User: The target is the eIF-4F 25 kDa subunit from Tetranychus urticae.

Target sequence: MTDTDFKNPLNSKWKLWYLKPSKGGDWGANLVPVTTVGTVEDFWALINHIELPSNLAVGSDYSLFREEIKPMWEDKGNYNGGRWLMTFDKQARNKLDDSWLEVLLCLIGEAFDDESDQVCGAVVNVRSRMTKISIWTSSCEDKAANRKIGKIIKSKTGYPDKMFFERHRDTAERGSKGIPPWDELE

Starting minibinder: ETYPEFLLKRGNKLFKSLNKQLPELDKEKDVDYAADFVHDQIVQLKDARHIMKEISPTFNPEQQKEYKKIIKRIEEFLGILYRKQEEIERRR

A model of the two together, with the target as the first chain:
Amino acid sequence: MTDTDFKNPLNSKWKLWYLKPSKGGDWGANLVPVTTVGTVEDFWALINHIELPSNLAVGSDYSLFREEIKPMWEDKGNYNGGRWLMTFDKQARNKLDDSWLEVLLCLIGEAFDDESDQVCGAVVNVRSRMTKISIWTSSCEDKAANRKIGKIIKSKTGYPDKMFFERHRDTAERGSKGIPPWDELE
Amino acid sequence: ETYPEFLLKRGNKLFKSLNKQLPELDKEKDVDYAADFVHDQIVQLKDARHIMKEISPTFNPEQQKEYKKIIKRIEEFLGILYRKQEEIERRR
Repeated sequence: MTDTDFKNPLNSKWKLWYLKPSKGGDWGANLVPVTTVGTVEDFWALINHIELPSNLAVGSDYSLFREEIKPMWEDKGNYNGGRWLMTFDKQARNKLDDSWLEVLLCLIGEAFDDESDQVCGAVVNVRSRMTKISIWTSSCEDKAANRKIGKIIKSKTGYPDKMFFERHRDTAERGSKGIPPWDELE
Repeated sequence: ETYPEFLLKRGNKLFKSLNKQLPELDKEKDVDYAADFVHDQIVQLKDARHIMKEISPTFNPEQQKEYKKIIKRIEEFLGILYRKQEEIERRR
């Protein structure tokens, strides 16, 4: 057997989703599944085939989530959870693509030790004002697990600013202004 | 609370939140913020509608009727939000 016949399995299967920018009058789904990867080789083939976040149209998302979890906070795997949030304005745009890749490597590599089971996936939101990278976890009440996850992401990405953890139920309710975050990391 | 109960409550909370926030959006001078907000609300409503349509057939008939009411209400808000999106794009 040659090396080209063997693929290195991931611990879990991960599905990539793409969110199309919304357009007036389009009642169809914006969020579409792209593919599922279960090996290191298939992951890199996918990454090398798709656009970088910095090249996506405003209003687009990429989401990489465990195969059984949809990247919607109402999903059974997400609704009690929340997200660590990183933001990238114009000055930080040169860090966007590398940070996104580092987050994806943490997901597929299960970089969060025992707490990896609580990681649902990650989202990059490309928007008019700024771009966001989020790591979604399954239980907002498990602050110790979420802090460990957040510390590892902050370290791996070199993210320089305070990170905020938001419960999904709070994010949906407020439109982002005026509600304090559920937790934070320096 | 059960997952079906959560989803029903979720729909009503979305509507309450939008009714509070849409008037504040009309006052917003940051056009990019307003555009992102409307876009994100449209996506959020579509996500809720998708999940509700997918899973409601597995629930009891009374819950199914309630989901249909919420889905119809979601579609009404989507119409409002698409009109807001057009208005905002004209300001850009």

The structures and binding effects here are all model predictions, so experiments might show something different.

I only have budget for variants that improve predicted binding. Does changing the binder's D to A at position 36 and L to K at position 78 qualify?

Advisor: It doesn't; predicted binding drops sharply. In helix 2, D36 hydrogen-bonds to target S128 and the backbone of S128 and R129, which alanine's side chain cannot do. In helix 3, L78 rests against target W27. The variant cannot be placed reliably, and either change could be responsible.

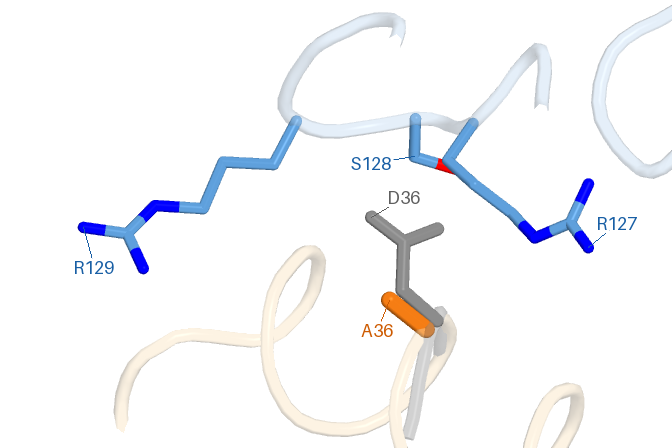
D to A at position 36 near target R127, S128 and R129, overlaid on the earlier pose (old side chain gray, new orange, target blue). Each close-up shows one of several predicted models, with close polar atoms joined by dashes; the text goes by what most predictions agree on, which may be fewer bonds.

User: Would one anticipate lower predicted binding from Y to A at position 33 with E to T at position 54?

Advisor: Yes, much weaker binding is predicted. These helix 2 changes remove Y33's hydrogen bond to the target G175 backbone and E54's salt bridge with target K70. No trustworthy pose emerges to show which matters.

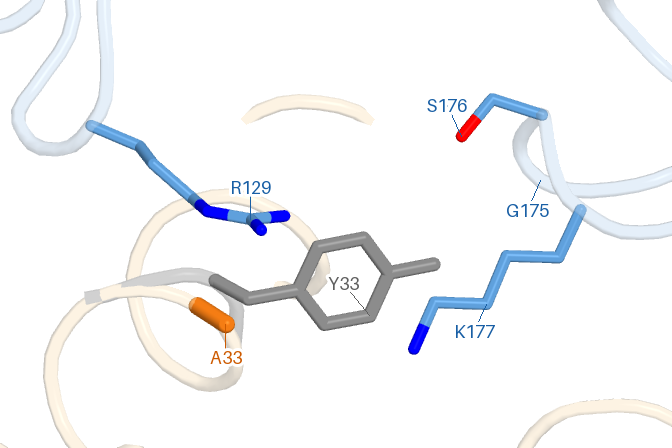
Y to A at position 33, overlaid on the earlier pose near target R129, G175, S176 and K177.

User: What is your verdict on D to W at position 36 with H to S at position 39: help, hindrance or neither?

Advisor: A major hindrance, according to the predictions. H39, in helix 2, hydrogen-bonds to the backbone of target S22 and G59. Serine may be too short there, or tryptophan too bulky for D36's polar site, but the variant's placement is too uncertain to tell.

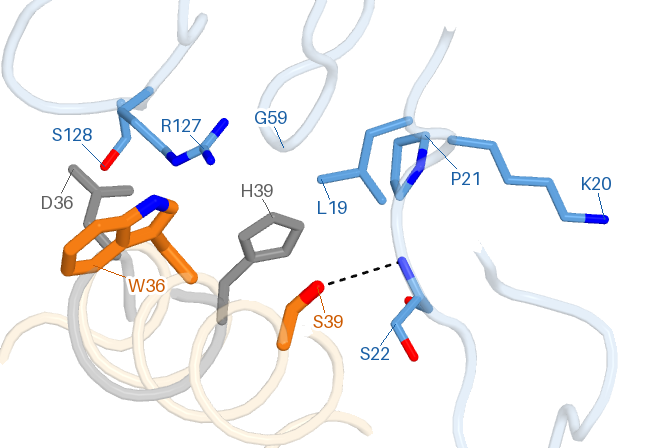
D to W at position 36 and H to S at position 39, near target S22, G59, R127 and S128.

User: Do Y to R at position 3 and H to L at position 39 strengthen or weaken the complex?

Advisor: They strengthen it greatly in the model, and this becomes the working design. In helix 1, R3 keeps the hydrogen bond to the target E74 backbone but loses target Y79. L39 trades histidine's hydrogen bonds for packing that extends from target S22 and G59 to R127. This pair alone cannot apportion the credit.

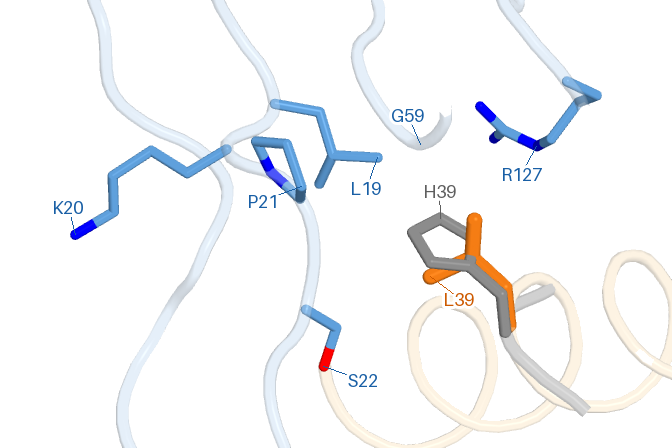
H to L at position 39, near target S22, G59 and R127.

User: Does Y to W at position 33 with D to Q at position 36 qualify for my budget?

Advisor: It doesn't; computed binding falls steeply, with no dependable pose. In the working design, Y33 only grazes the target, whereas D36 retains its hydrogen bonds. Every replacement of D36 so far has fared badly, suggesting a need for a short carboxylate, though each had a companion change.

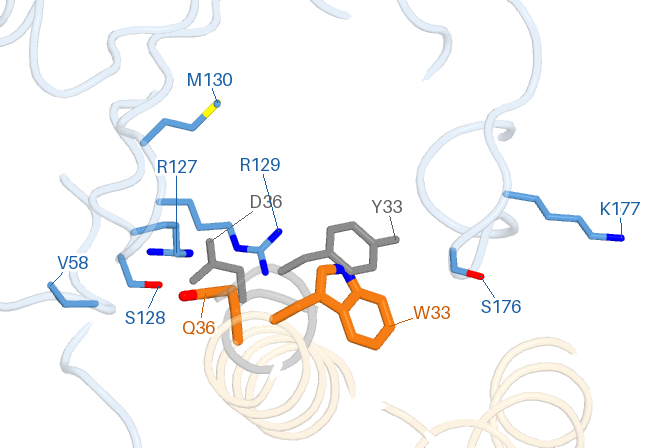
Y to W at position 33 and D to Q at position 36, near target R127, S128, R129 and K177.

User: Is F to Y at position 6 with D to N at position 47 expected to bind less well than the working design?

Advisor: No, comparable binding is expected, so neither change is kept. In helix 1, Y6 holds target Y79 but loses W73. In helix 2, N47 still touches target M72 and removes a negative charge near target E74. Small gains and losses may cancel.

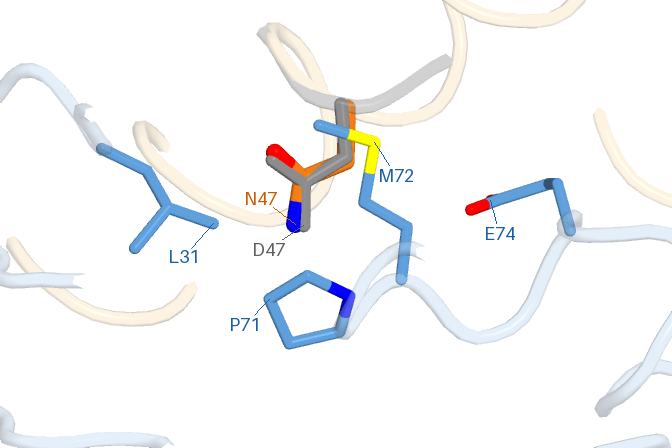
D to N at position 47, near target L31, P71, M72 and E74.

User: Help, hindrance or neither: E to K at position 54 with Y to W at position 82?

Advisor: A large predicted hindrance. K54 replaces the salt bridge to target K70 with a likely repulsion. In helix 3, W82 lies along the target's G24 to W27 loop but lacks tyrosine's hydrogen bonds to target S22 and the D26 backbone. Both could contribute.

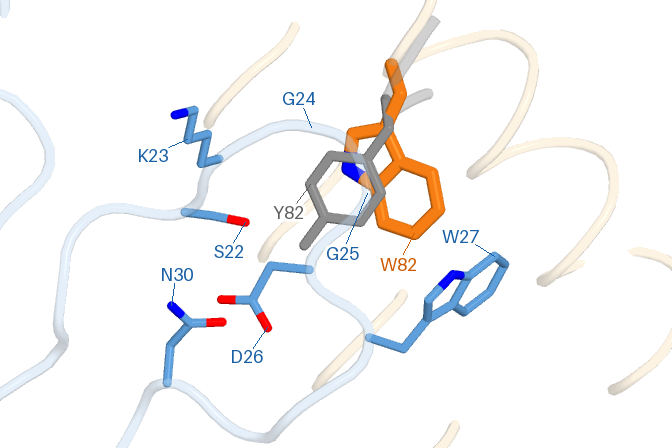
Y to W at position 82, beside target S22 through W27.

User: Does L to H at position 39 strengthen or weaken the complex?

Advisor: It weakens the modelled complex greatly. Histidine regains its backbone hydrogen bonds to target S22 and G59 but loses R127. This reversal isolates leucine's value: nonpolar packing apparently suits this spot better than hydrogen bonding, perhaps because burying polar atoms is costly.

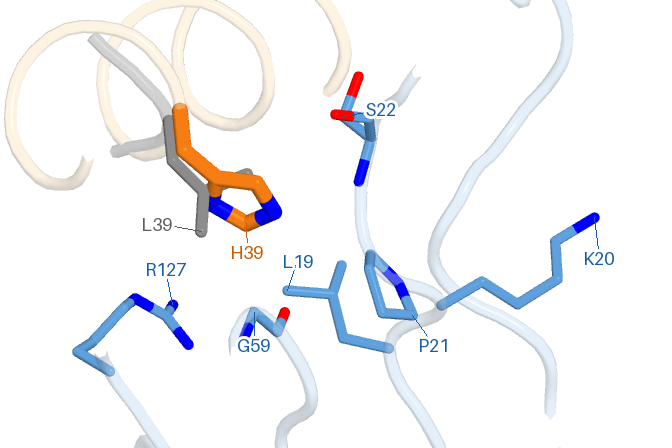
L to H at position 39, near target P21, S22, G59 and R127.

User: Does F to L at position 6 earn a place in my budget?

Advisor: It doesn't; predicted binding goes down. Leucine keeps target Y79 and loses W73. Tyrosine also lost W73 without an overall penalty, albeit in a pair, so the aromatic ring itself may be what matters.

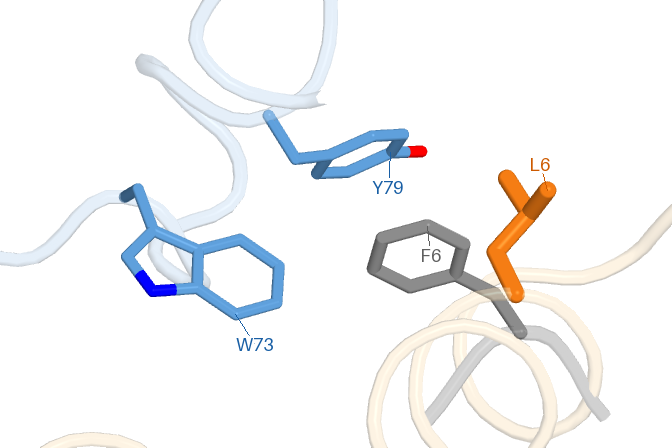
F to L at position 6, near target W73 and Y79.

User: Would one anticipate lower predicted binding from Y to E at position 33 with Y to T at position 82?

Advisor: Yes, weaker binding is predicted. E33 gains a salt bridge with target R174, but T82 touches only target G24, giving up tyrosine's hydrogen bonds and most of its packing. That loss may outweigh the new charge pair.

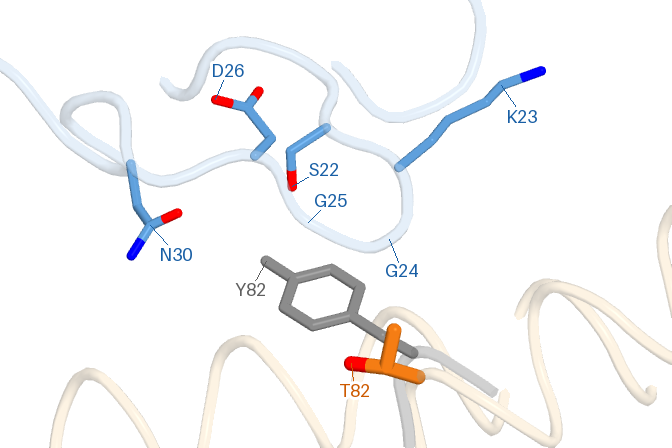
Y to T at position 82, near target S22, K23, G24 and D26.

User: What is your verdict on R to Y at position 3 with F to Y at position 6?

Advisor: A help, by the predictions, and the new working design. Y3 adds a hydrogen bond to the target K76 backbone and packs against target D75 and Y79. Y6 keeps target Y79 while losing W73. The richer contacts hint at Y3, but neither change is isolated.

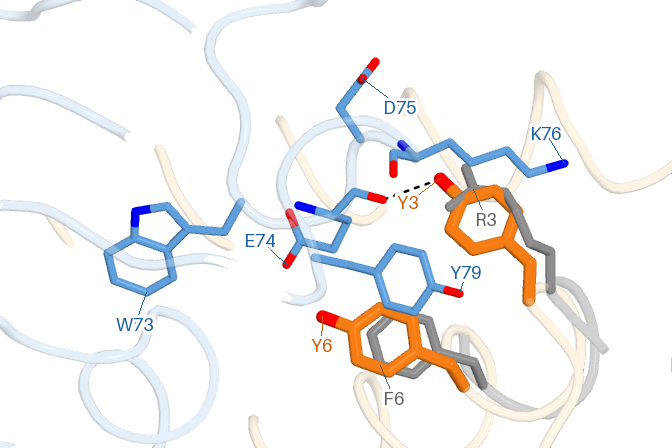
R to Y at position 3 and F to Y at position 6, near target W73 through K76 and Y79.

User: Does Q to M at position 44 strengthen or weaken the complex?

Advisor: It does neither in the model, so Q44 stays. Methionine keeps this helix 2 position against target W73 and also reaches A172, yet the extra contact brings no clear benefit.

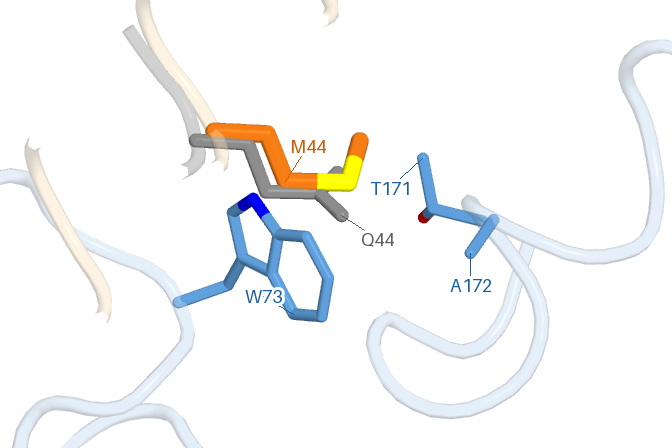
Q to M at position 44, near target W73, T171 and A172.

User: Does R to P at position 10 with L to F at position 14 qualify for my budget?

Advisor: It doesn't; expected binding declines. F14 sits more fully against target A172, but P10 loses arginine's salt bridge with target E74 and its packing on W73. Proline may also distort helix 1, where both changes lie.

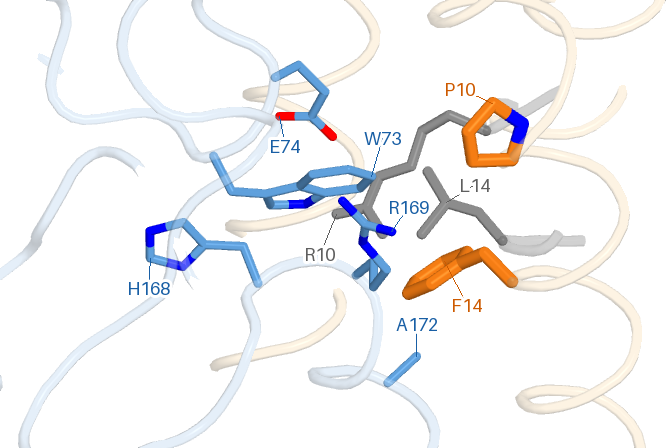
R to P at position 10 and L to F at position 14, near target W73, E74 and A172.

User: Is D to F at position 47 expected to bind less well than the working design?

Advisor: No; better binding is predicted, and it becomes the working design. Aspartate touched only target M72, while phenylalanine reaches L19, L31, M72 and W73. Since neutral asparagine brought no gain in its pair, filling this hydrophobic patch probably matters more than removing the charge.

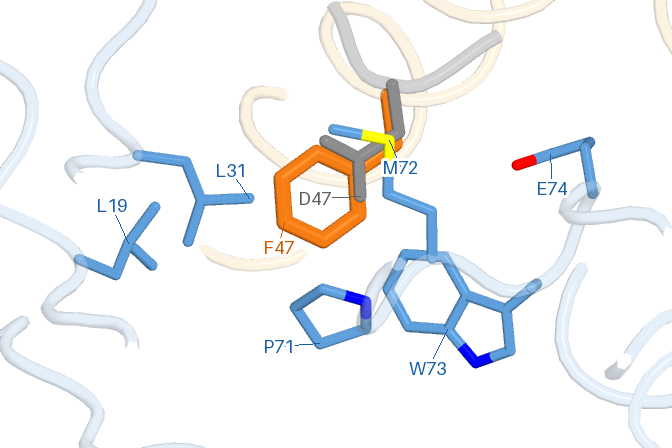
D to F at position 47, near target L19, L31, M72 and W73.

User: Help, hindrance or neither: D to E at position 40 with R to I at position 49?

Advisor: A predicted hindrance. Both sit in helix 2. E40 preserves the salt bridges with target R127 and K132, while I49 loses the hydrogen bond to the target W27 backbone. That loss is plausible as a cause, but the longer glutamate might also fit less well.

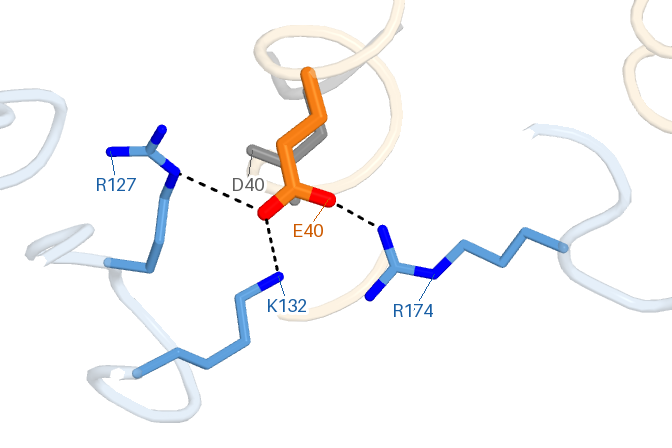
D to E at position 40, near target R127, K132 and R174.

User: Does K to Q at position 46 strengthen or weaken the complex?

Advisor: Neither, as computed, so K46 stays. From helix 2, lysine hydrogen-bonds to target S22, N30 and the backbone of D26 and G28, whereas glutamine merely brushes W27 and N30. The contacts don't explain why losing so much costs so little.

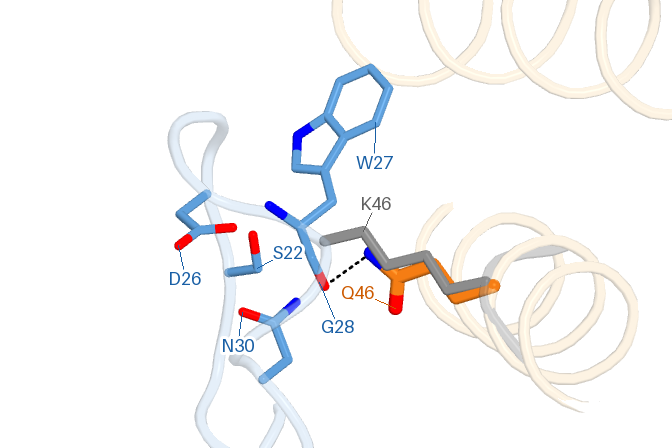
K to Q at position 46, near target S22, D26, W27, G28 and N30.

User: Which design is best overall, and what does this target want?

Advisor: The best carries F to Y at position 6, H to L at position 39 and D to F at position 47. It has a confidently modelled interface and is predicted to bind far better than the start.

Final sequence: ETYPEYLLKRGNKLFKSLNKQLPELDKEKDVDYAADFVLDQIVQLKFARHIMKEISPTFNPEQQKEYKKIIKRIEEFLGILYRKQEEIERRR

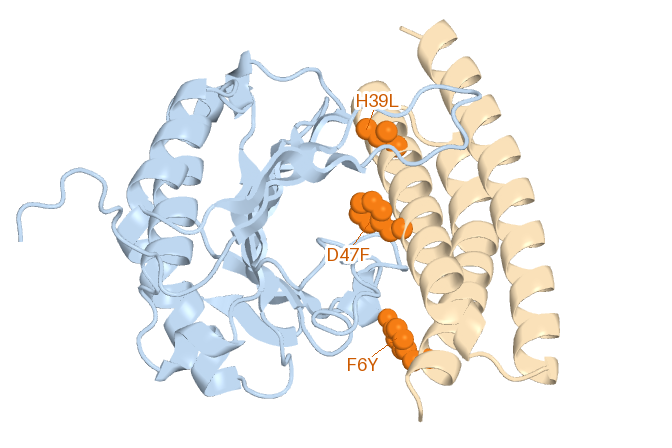
The final complex, with the target pale blue, the binder pale orange and the changed side chains as orange spheres.

The predictions most clearly favor two hydrophobic residues in binder helix 2: leucine at 39 against target S22, G59 and R127, and phenylalanine at 47 on the patch formed by target L19, L31, M72 and W73. In helix 1, they favor aromatic rings at 3 and 6 beside target Y79.

On the less certain evidence of paired changes, they favor keeping the binder's polar anchors: D36 at target S128 and R129, D40 at R127 and K132, R10 at E74, E54 at K70, R49 at W27, and Y82 along the S22 to D26 loop. Binder Y33 and L78 are also worth retaining, while 44 tolerates methionine and 46 glutamine.

The predictions argue against histidine at 39 and leucine at 6 and, more tentatively, against proline in helix 1, a positive charge facing target K70, or any replacement of D36.